Client: My target is the propanediol utilization transcriptional activator from Enterobacteriaceae, or possibly one domain of it: MISASTLNSELINKIAQDFAQATSLAVVVVNIHGDEISELFNFTPFCQLMRQHPEHSGRCRMSDRCGGLEASKKDQLCIYRCHAGLTDFSIPLVIAGHLVGFVLCGQVRLSNDVELVDILNVDDRWRTIRRWSRRFAMCRRWTIRGLSLRRIC

My starting design is an antibody Fv: VH: EVQLVQSGAEVKKPGSSVKVSCKASGGFSNSDLLSWVRQAPGQGLEWMGGIFINNGEANYAQKFQGRVTITADESTSTAYMELSSLRSEDTAVYYCARINMARSYNDPNPASWGQGTLVTVSS VL: NFMLTQPHSVSESPGKTVTISCTRSSGSIGDFYIYWYQQRPGSAPTTVIYRNDKRLSGVPDRFSGSIDSSSNSASLTISGLKTEDEADYYCQSFEIPPPSMVFGGGTKLTVL

Modelled complex:
Amino acid sequence: MISASTLNSELINKIAQDFAQATSLAVVVVNIHGDEISELFNFTPFCQLMRQHPEHSGRCRMSDRCGGLEASKKDQLCIYRCHAGLTDFSIPLVIAGHLVGFVLCGQVRLSNDVELVDILNVDDRWRTIRRWSRRFAMCRRWTIRGLSLRRIC
Amino acid sequence: EVQLVQSGAEVKKPGSSVKVSCKASGGFSNSDLLSWVRQAPGQGLEWMGGIFINNGEANYAQKFQGRVTITADESTSTAYMELSSLRSEDTAVYYCARINMARSYNDPNPASWGQGTLVTVSS
Amino acid sequence: NFMLTQPHSVSESPGKTVTISCTRSSGSIGDFYIYWYQQRPGSAPTTVIYRNDKRLSGVPDRFSGSIDSSSNSASLTISGLKTEDEADYYCQSFEIPPPSMVFGGGTKLTVL
Repeated sequence: MISASTLNSELINKIAQDFAQATSLAVVVVNIHGDEISELFNFTPFCQLMRQHPEHSGRCRMSDRCGGLEASKKDQLCIYRCHAGLTDFSIPLVIAGHLVGFVLCGQVRLSNDVELVDILNVDDRWRTIRRWSRRFAMCRRWTIRGLSLRRIC
Repeated sequence: EVQLVQSGAEVKKPGSSVKVSCKASGGFSNSDLLSWVRQAPGQGLEWMGGIFINNGEANYAQKFQGRVTITADESTSTAYMELSSLRSEDTAVYYCARINMARSYNDPNPASWGQGTLVTVSS
Repeated sequence: NFMLTQPHSVSESPGKTVTISCTRSSGSIGDFYIYWYQQRPGSAPTTVIYRNDKRLSGVPDRFSGSIDSSSNSASLTISGLKTEDEADYYCQSFEIPPPSMVFGGGTKLTVL
């Protein structure tokens, strides 16, 4: 017998994998607390290794949660900049009428000027990390038109 | 649960190459960093390099840059480390080690080691 | 580039408590998670502590990990020492750039 928790995990990973395949962006699904509930797809070595940095990981979790809540308020795609200077996008994941969490994707630099939400303030202690994120993160250029095409219904 | 099973011991001549395998029973996680770590007799652990399963990107310790190649084959759930231009000081036990890099994804064993592969370089 | 420095050896009697230190030479010990590995003679390393203070499944609760920012060090503490705890212990962290692992030099624990 397949348990409900096993089926949900397989479904969530399938959603993340398919979205990553379709967009060629870094993708993860998080719950409403910003905890990862899927595997990481198309993540850069920088973003993967920095999950071993507690303060950075905690600020990434907070940025993901704030970006996801903002997307839920607007009932649309939310574009935001994380504390490492990378642009991310979030889409509410609603299953059977319940907000399960958020589909997060991005880790890119935008080529256009767009309205961005700076979720967390950045100070001098993060400047070195921002330089590293620019060198090791996936550096793809996107337009706002491309971003709007990736919203999941 | 992921178990790492390595290929058997090898005896090599100086100047030759060795390729050690590491199979993940149950498969790799996309979130895994798979590293190769060696230990010379009576010595400590020495990181050689690692590969991010997610995108196949490898990084190497400067000491081994140019001599080591780390790859992974997701279809067989097997990683490889190839060390070229072998010298007697390359005699060591070579371990593969896995760390799940996800910050909160539930993995009951987020850090595991293979059994080791003895490589002896002698003339 | 930083180093993780461990004492070469420590010893203590069965039933007592031992602490093995792991001191970071530059930057903050709190920057990256610390992992602790146990290696019995002739065996592969096994993980005892991951992400500073979390025990791997099956590791006795007498093993604990901690971070001390004032001394810029991590510690592995083993209480109620048993003879089976006699092993080499390694701490490990990460650094960037490039993405890499950093190992301490190892500590030989003798249980007398």

How does it sit?

Consultant: Nothing here is measured; the structures and all effects on binding are predictions. Numbering is sequential along each chain. I mark antibody residues HC (heavy chain) or LC (light chain); unmarked ones are the target's.

The heavy chain follows the target loop from Gly34 to Phe43. HC Asn54 hydrogen-bonds to its backbone, and HC Arg103 forms salt bridges with Glu36 and the helical Asp64. HC Met101, LC Phe32 and LC Tyr33 gather around Gln52, while LC Ile96 and LC Pro97 rest against Trp132.

Client: Is HC Arg103Thr likely to hurt the interaction?

Consultant: No, predicted binding stays about the same. This CDR-H3 arginine has both salt bridges and hydrogen bonds to Gly34 and Glu36, whereas threonine only leans on Arg51. Removing a positive charge beside Arg51 may offset the losses. The starting design remains the running best.

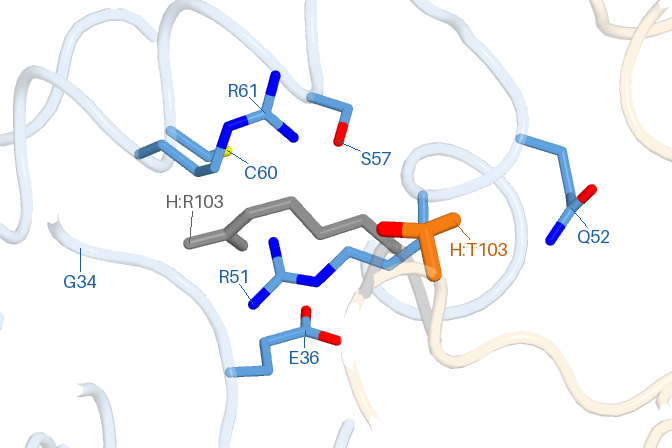
HC Arg103Thr, with the old side chain gray, the new one orange and target residues blue, including Glu36, Arg51 and Arg61. Only one of the repeated predictions is pictured each time, with dashes for its possible hydrogen bonds; the text counts only contacts that most of the models share.

Client: After HC Arg103Asp, does the antibody bind more or less avidly?

Consultant: Apparently neither, in the model. Aspartate gains a salt bridge with Arg61 and a hydrogen bond to Ser57, but lies near the negative Glu36. This patch carries both charges, so either sign probably meets some repulsion. The mutation is not kept.

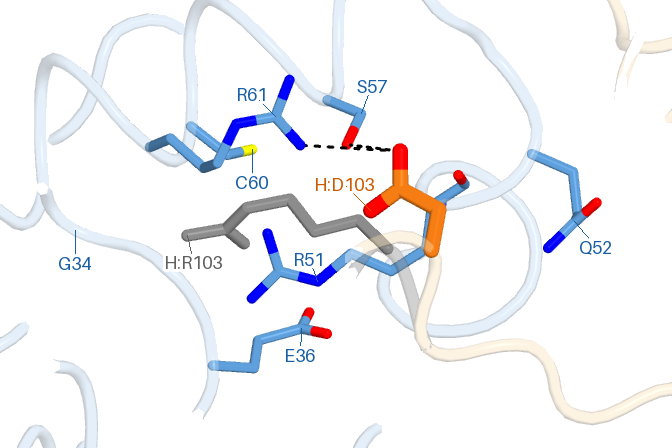
HC Arg103Asp among target Glu36, Arg51, Ser57 and Arg61.

Client: Does HC Asn30His tend to improve or spoil binding?

Consultant: It is predicted to do neither. Both residues lie against Glu39 and Phe41, and the hydrogen bond to Glu39 comes from the CDR-H1 backbone, which may explain the tolerance. Asparagine stays.

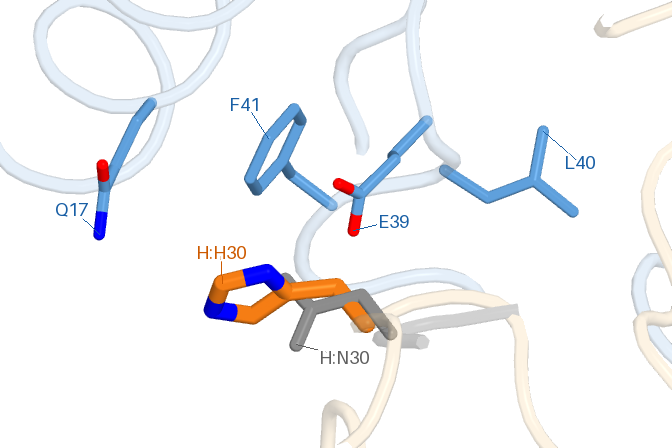
HC Asn30His beside target Glu39, Leu40 and Phe41.

Client: Is binding lost with LC Pro97Asp?

Consultant: No, the prediction is a gain. Proline in CDR-L3 rests on Trp132 and Phe136; aspartate instead meets Arg131, Arg134 and Arg135, forming a salt bridge with Arg134. HC Glu57 also picks up a bridge to Arg135. A negative charge plausibly suits this arginine-rich helix, and the mutant becomes the running best.

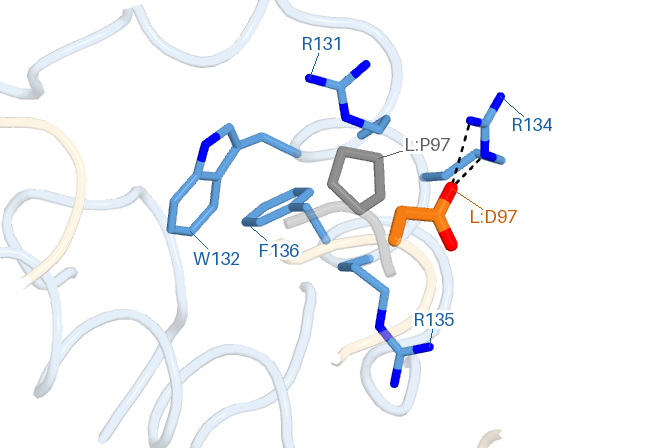
LC Pro97Asp with target Arg131, Trp132, Arg134, Arg135 and Phe136.

Client: Which direction does binding move with LC Tyr33Thr?

Consultant: Downward, in the model. Threonine keeps this CDR-L1 position's contacts with Gln52 and Pro54 and even adds hydrogen bonds to Gln52, so the contacts don't explain the decline. Perhaps the broad ring covers the surface better. Tyrosine stays.

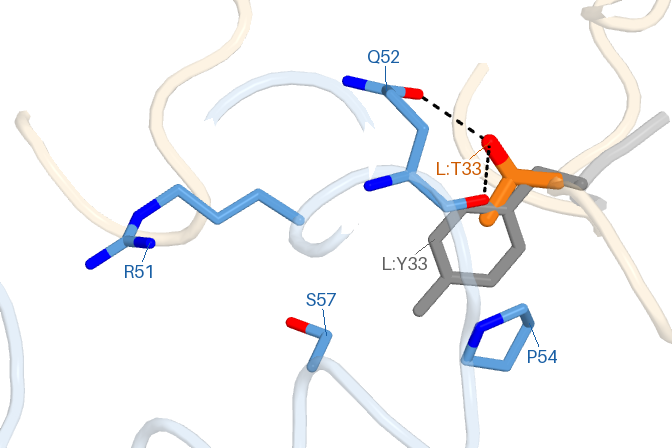
LC Tyr33Thr next to target Gln52 and Pro54.

Client: Is LC Ile96Val likely to hurt the interaction?

Consultant: No, it is expected to help. The shorter side chain stays on Arg131 and Trp132 while leaving Leu49 and Arg135. Meanwhile LC Asp97 gains a salt bridge with Arg135, and LC Asn1 a hydrogen bond to Arg131. Trimming a carbon may let the loop settle better against the helix. This becomes the running best, retaining LC Asp97.

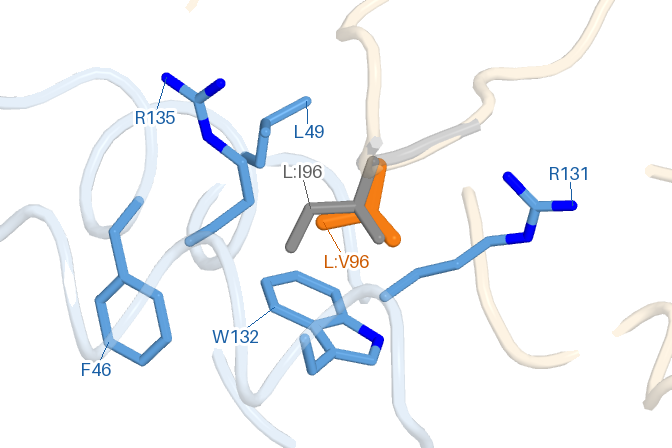
LC Ile96Val among target Leu49, Arg131, Trp132 and Arg135.

Client: After HC Arg103Asn, is binding more or less avid?

Consultant: Less avid, by prediction. Asparagine keeps the backbone hydrogen bond to Glu36 and adds a bond to Ser57, but gives up the bridges to Glu36 and Asp64. Threonine and aspartate lack those too, without penalty in the starting design, so their loss alone is not a sufficient explanation. Arginine stays.

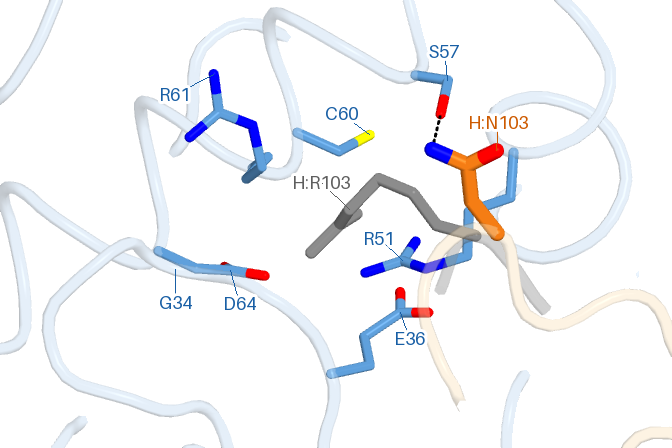
HC Arg103Asn with target Glu36, Arg51, Ser57 and Asp64.

Client: Does HC Glu57Phe tend to improve or spoil binding?

Consultant: It tends to spoil it, in the model. Phenylalanine still touches Pro45 from CDR-H2 but cannot replace glutamate's salt bridge to Arg135. Hydrogen bonds also shift elsewhere, though the missing charge pair is the simplest reading. The running best is unchanged.

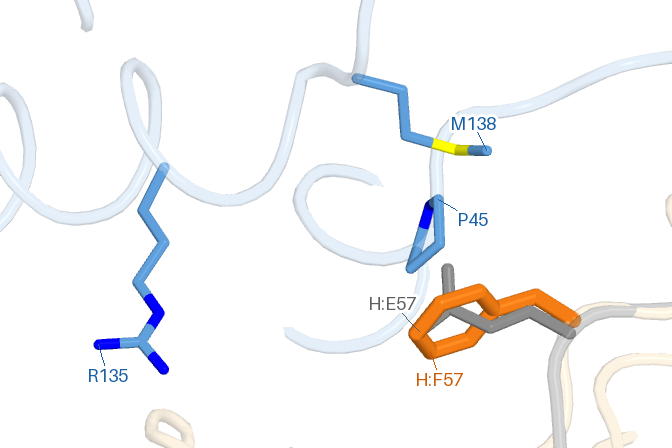
HC Glu57Phe near target Pro45, Arg135 and Met138.

Client: Is binding lost with LC Pro99Leu?

Consultant: No, it is predicted to be preserved. Proline sits against Leu49 and Arg135, which leucine only grazes. New hydrogen bonds to Arg135 from HC Asn59 and the LC Val96 backbone may compensate. Proline is retained.

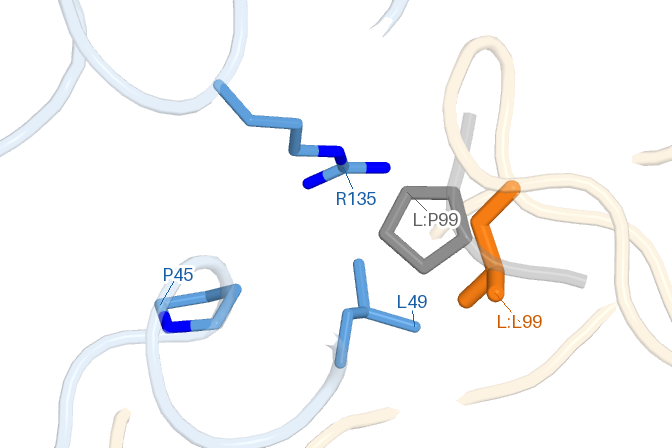
LC Pro99Leu with target Pro45, Leu49 and Arg135.

Client: Which way does binding move with LC Asp31Met?

Consultant: Downward, as computed. Methionine reaches Trp132, but this position's backbone hydrogen bond to His53 disappears. That suggests a shift in CDR-L1 that the new hydrophobic contact does not repay. Aspartate stays.

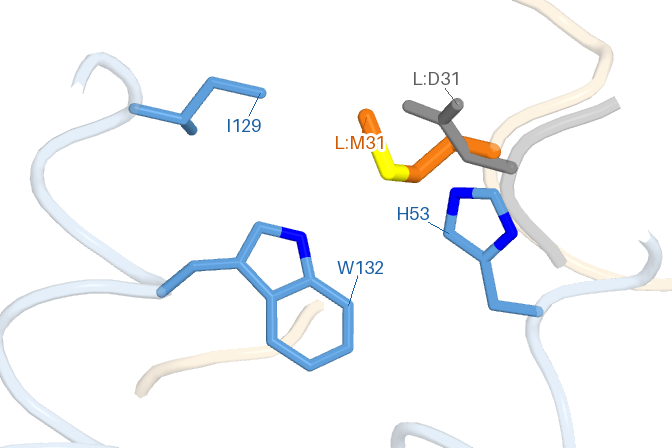
LC Asp31Met near target His53, Ile129 and Trp132.

Client: Is LC Val96Trp likely to hurt the interaction?

Consultant: No, modelled binding is about level. Tryptophan trades Arg131 and Trp132 for the hydrophobic Phe46, Leu49 and Met50, and LC Asn1 loses its bond to Arg131. One set of contacts seems worth about as much as the other, so valine is kept.

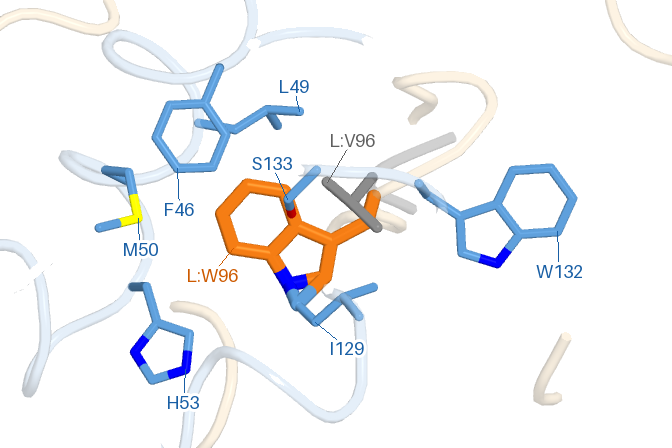
LC Val96Trp among target Phe46, Leu49, Met50 and Trp132.

Client: After HC Ala102Tyr, does the antibody bind more or less avidly?

Consultant: Far less avidly, the model suggests. Alanine rests on Leu40; tyrosine adds contact with Glu36 and a hydrogen bond to the Ser38 backbone. However, HC Asn30 loses its hold on Glu39, and HC Arg103 its backbone bond to Glu36. The bulky ring probably pushes its neighbours out of position along the target loop. Alanine stays.

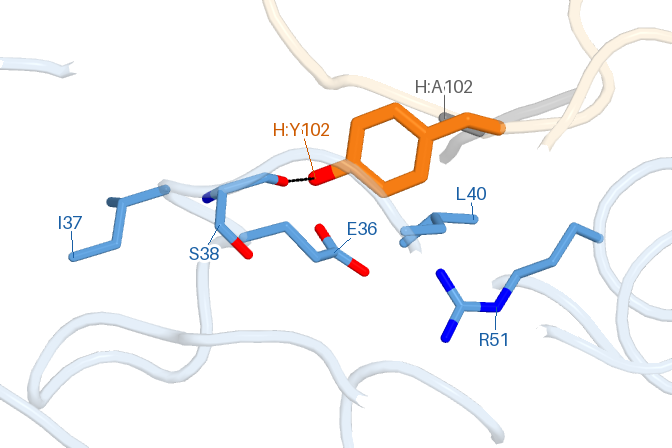
HC Ala102Tyr beside target Glu36, Ser38 and Leu40.

Client: Does HC Asn54Ser tend to improve or spoil binding?

Consultant: It is predicted to improve it. Serine keeps asparagine's hydrogen bonds to the backbone of Leu40, Asn42 and Phe43, and adds a backbone-to-backbone bond with Asn42. HC Asn55 now touches Asn42 and Phe43, and HC Ser31 bonds to the Leu40 backbone. The smaller polar side chain seems to let CDR-H2 draw closer. This mutant becomes the running best.

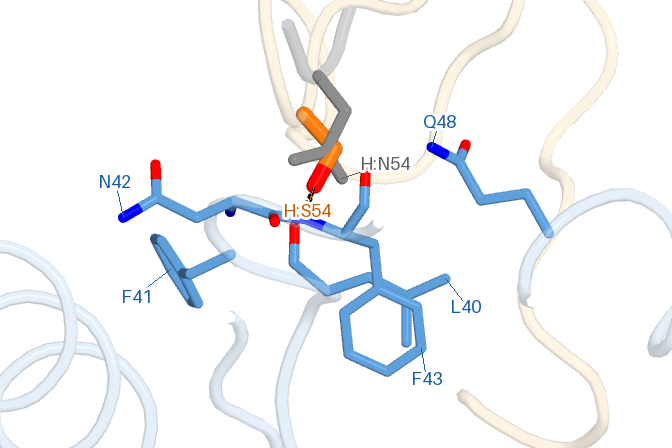
HC Asn54Ser with target Leu40, Asn42 and Phe43.

Client: Is binding lost with HC Ser54Phe?

Consultant: Yes, predicted binding declines sharply. Phenylalanine lies against Asn42, Phe43 and Thr44 but makes none of serine's hydrogen bonds. HC Asn30 and HC Ser31 also lose theirs to Glu39 and Leu40. A large nonpolar ring presumably both crowds the loop and leaves its backbone without partners. Serine stays.

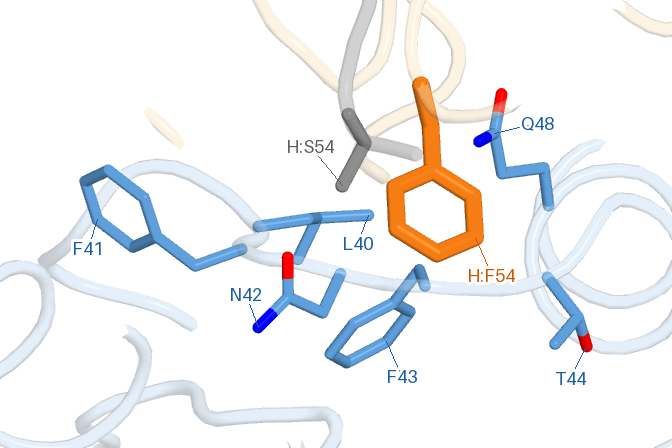
HC Ser54Phe beside target Leu40, Asn42, Phe43 and Thr44.

Client: Which direction does binding move with LC Arg51Phe?

Consultant: Nowhere; the prediction stays about flat. Either residue merely brushes Gln52, so this CDR-L2 position probably contributes little directly. The mutation is not carried forward.

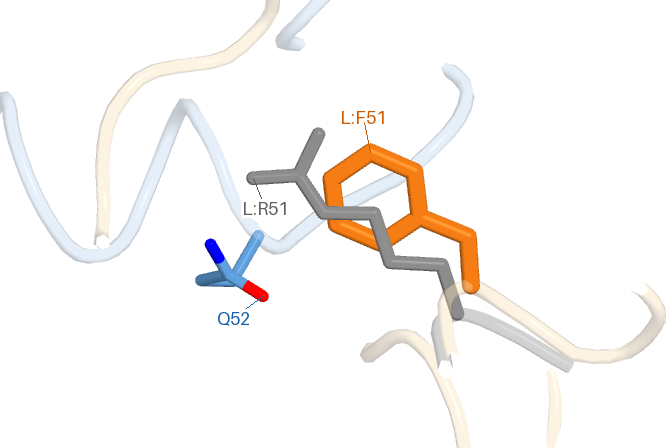
LC Arg51Phe near target Gln52.

Client: Which design comes out best overall?

Consultant: The one combining HC Asn54Ser, LC Ile96Val and LC Pro97Asp. It is predicted to bind far better than the start, with a confidently modelled interface.

Its sequence is: VH: EVQLVQSGAEVKKPGSSVKVSCKASGGFSNSDLLSWVRQAPGQGLEWMGGIFISNGEANYAQKFQGRVTITADESTSTAYMELSSLRSEDTAVYYCARINMARSYNDPNPASWGQGTLVTVSS VL: NFMLTQPHSVSESPGKTVTISCTRSSGSIGDFYIYWYQQRPGSAPTTVIYRNDKRLSGVPDRFSGSIDSSSNSASLTISGLKTEDEADYYCQSFEVDPPSMVFGGGTKLTVL

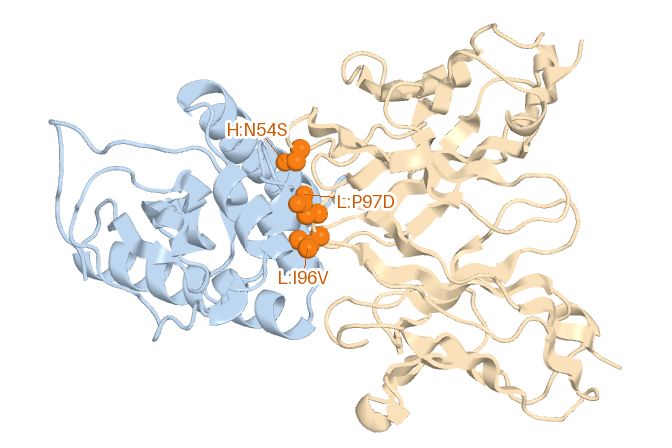
The whole final complex, with the target pale blue, the antibody pale orange and the side chains from HC Asn54Ser, LC Ile96Val and LC Pro97Asp as orange spheres.

Client: So what does this target want from a binder?

Consultant: Along the Gly34 to Phe43 loop, the predictions favor hydrogen bonds to the backbone and small side chains in two places: serine at HC 54 and alanine at HC 102. Against the helix bearing Arg131, Arg134 and Arg135, they favor acids, namely LC Asp97 and HC Glu57. Beside them, LC 96 does better with valine than isoleucine, though tryptophan is tolerated. Around Gln52 and His53, they favor keeping the aromatic LC Tyr33 and the aspartate at LC 31.

HC 103 faces mixed charges and accepts arginine, threonine or aspartate, though asparagine fares worse. HC 30, LC 51 and LC 99 each tolerate the one replacement tried. The predictions argue against removing the charge at HC 57, and most strongly against aromatic bulk at HC 54 or HC 102, where new local contacts come at the cost of neighbouring hydrogen bonds.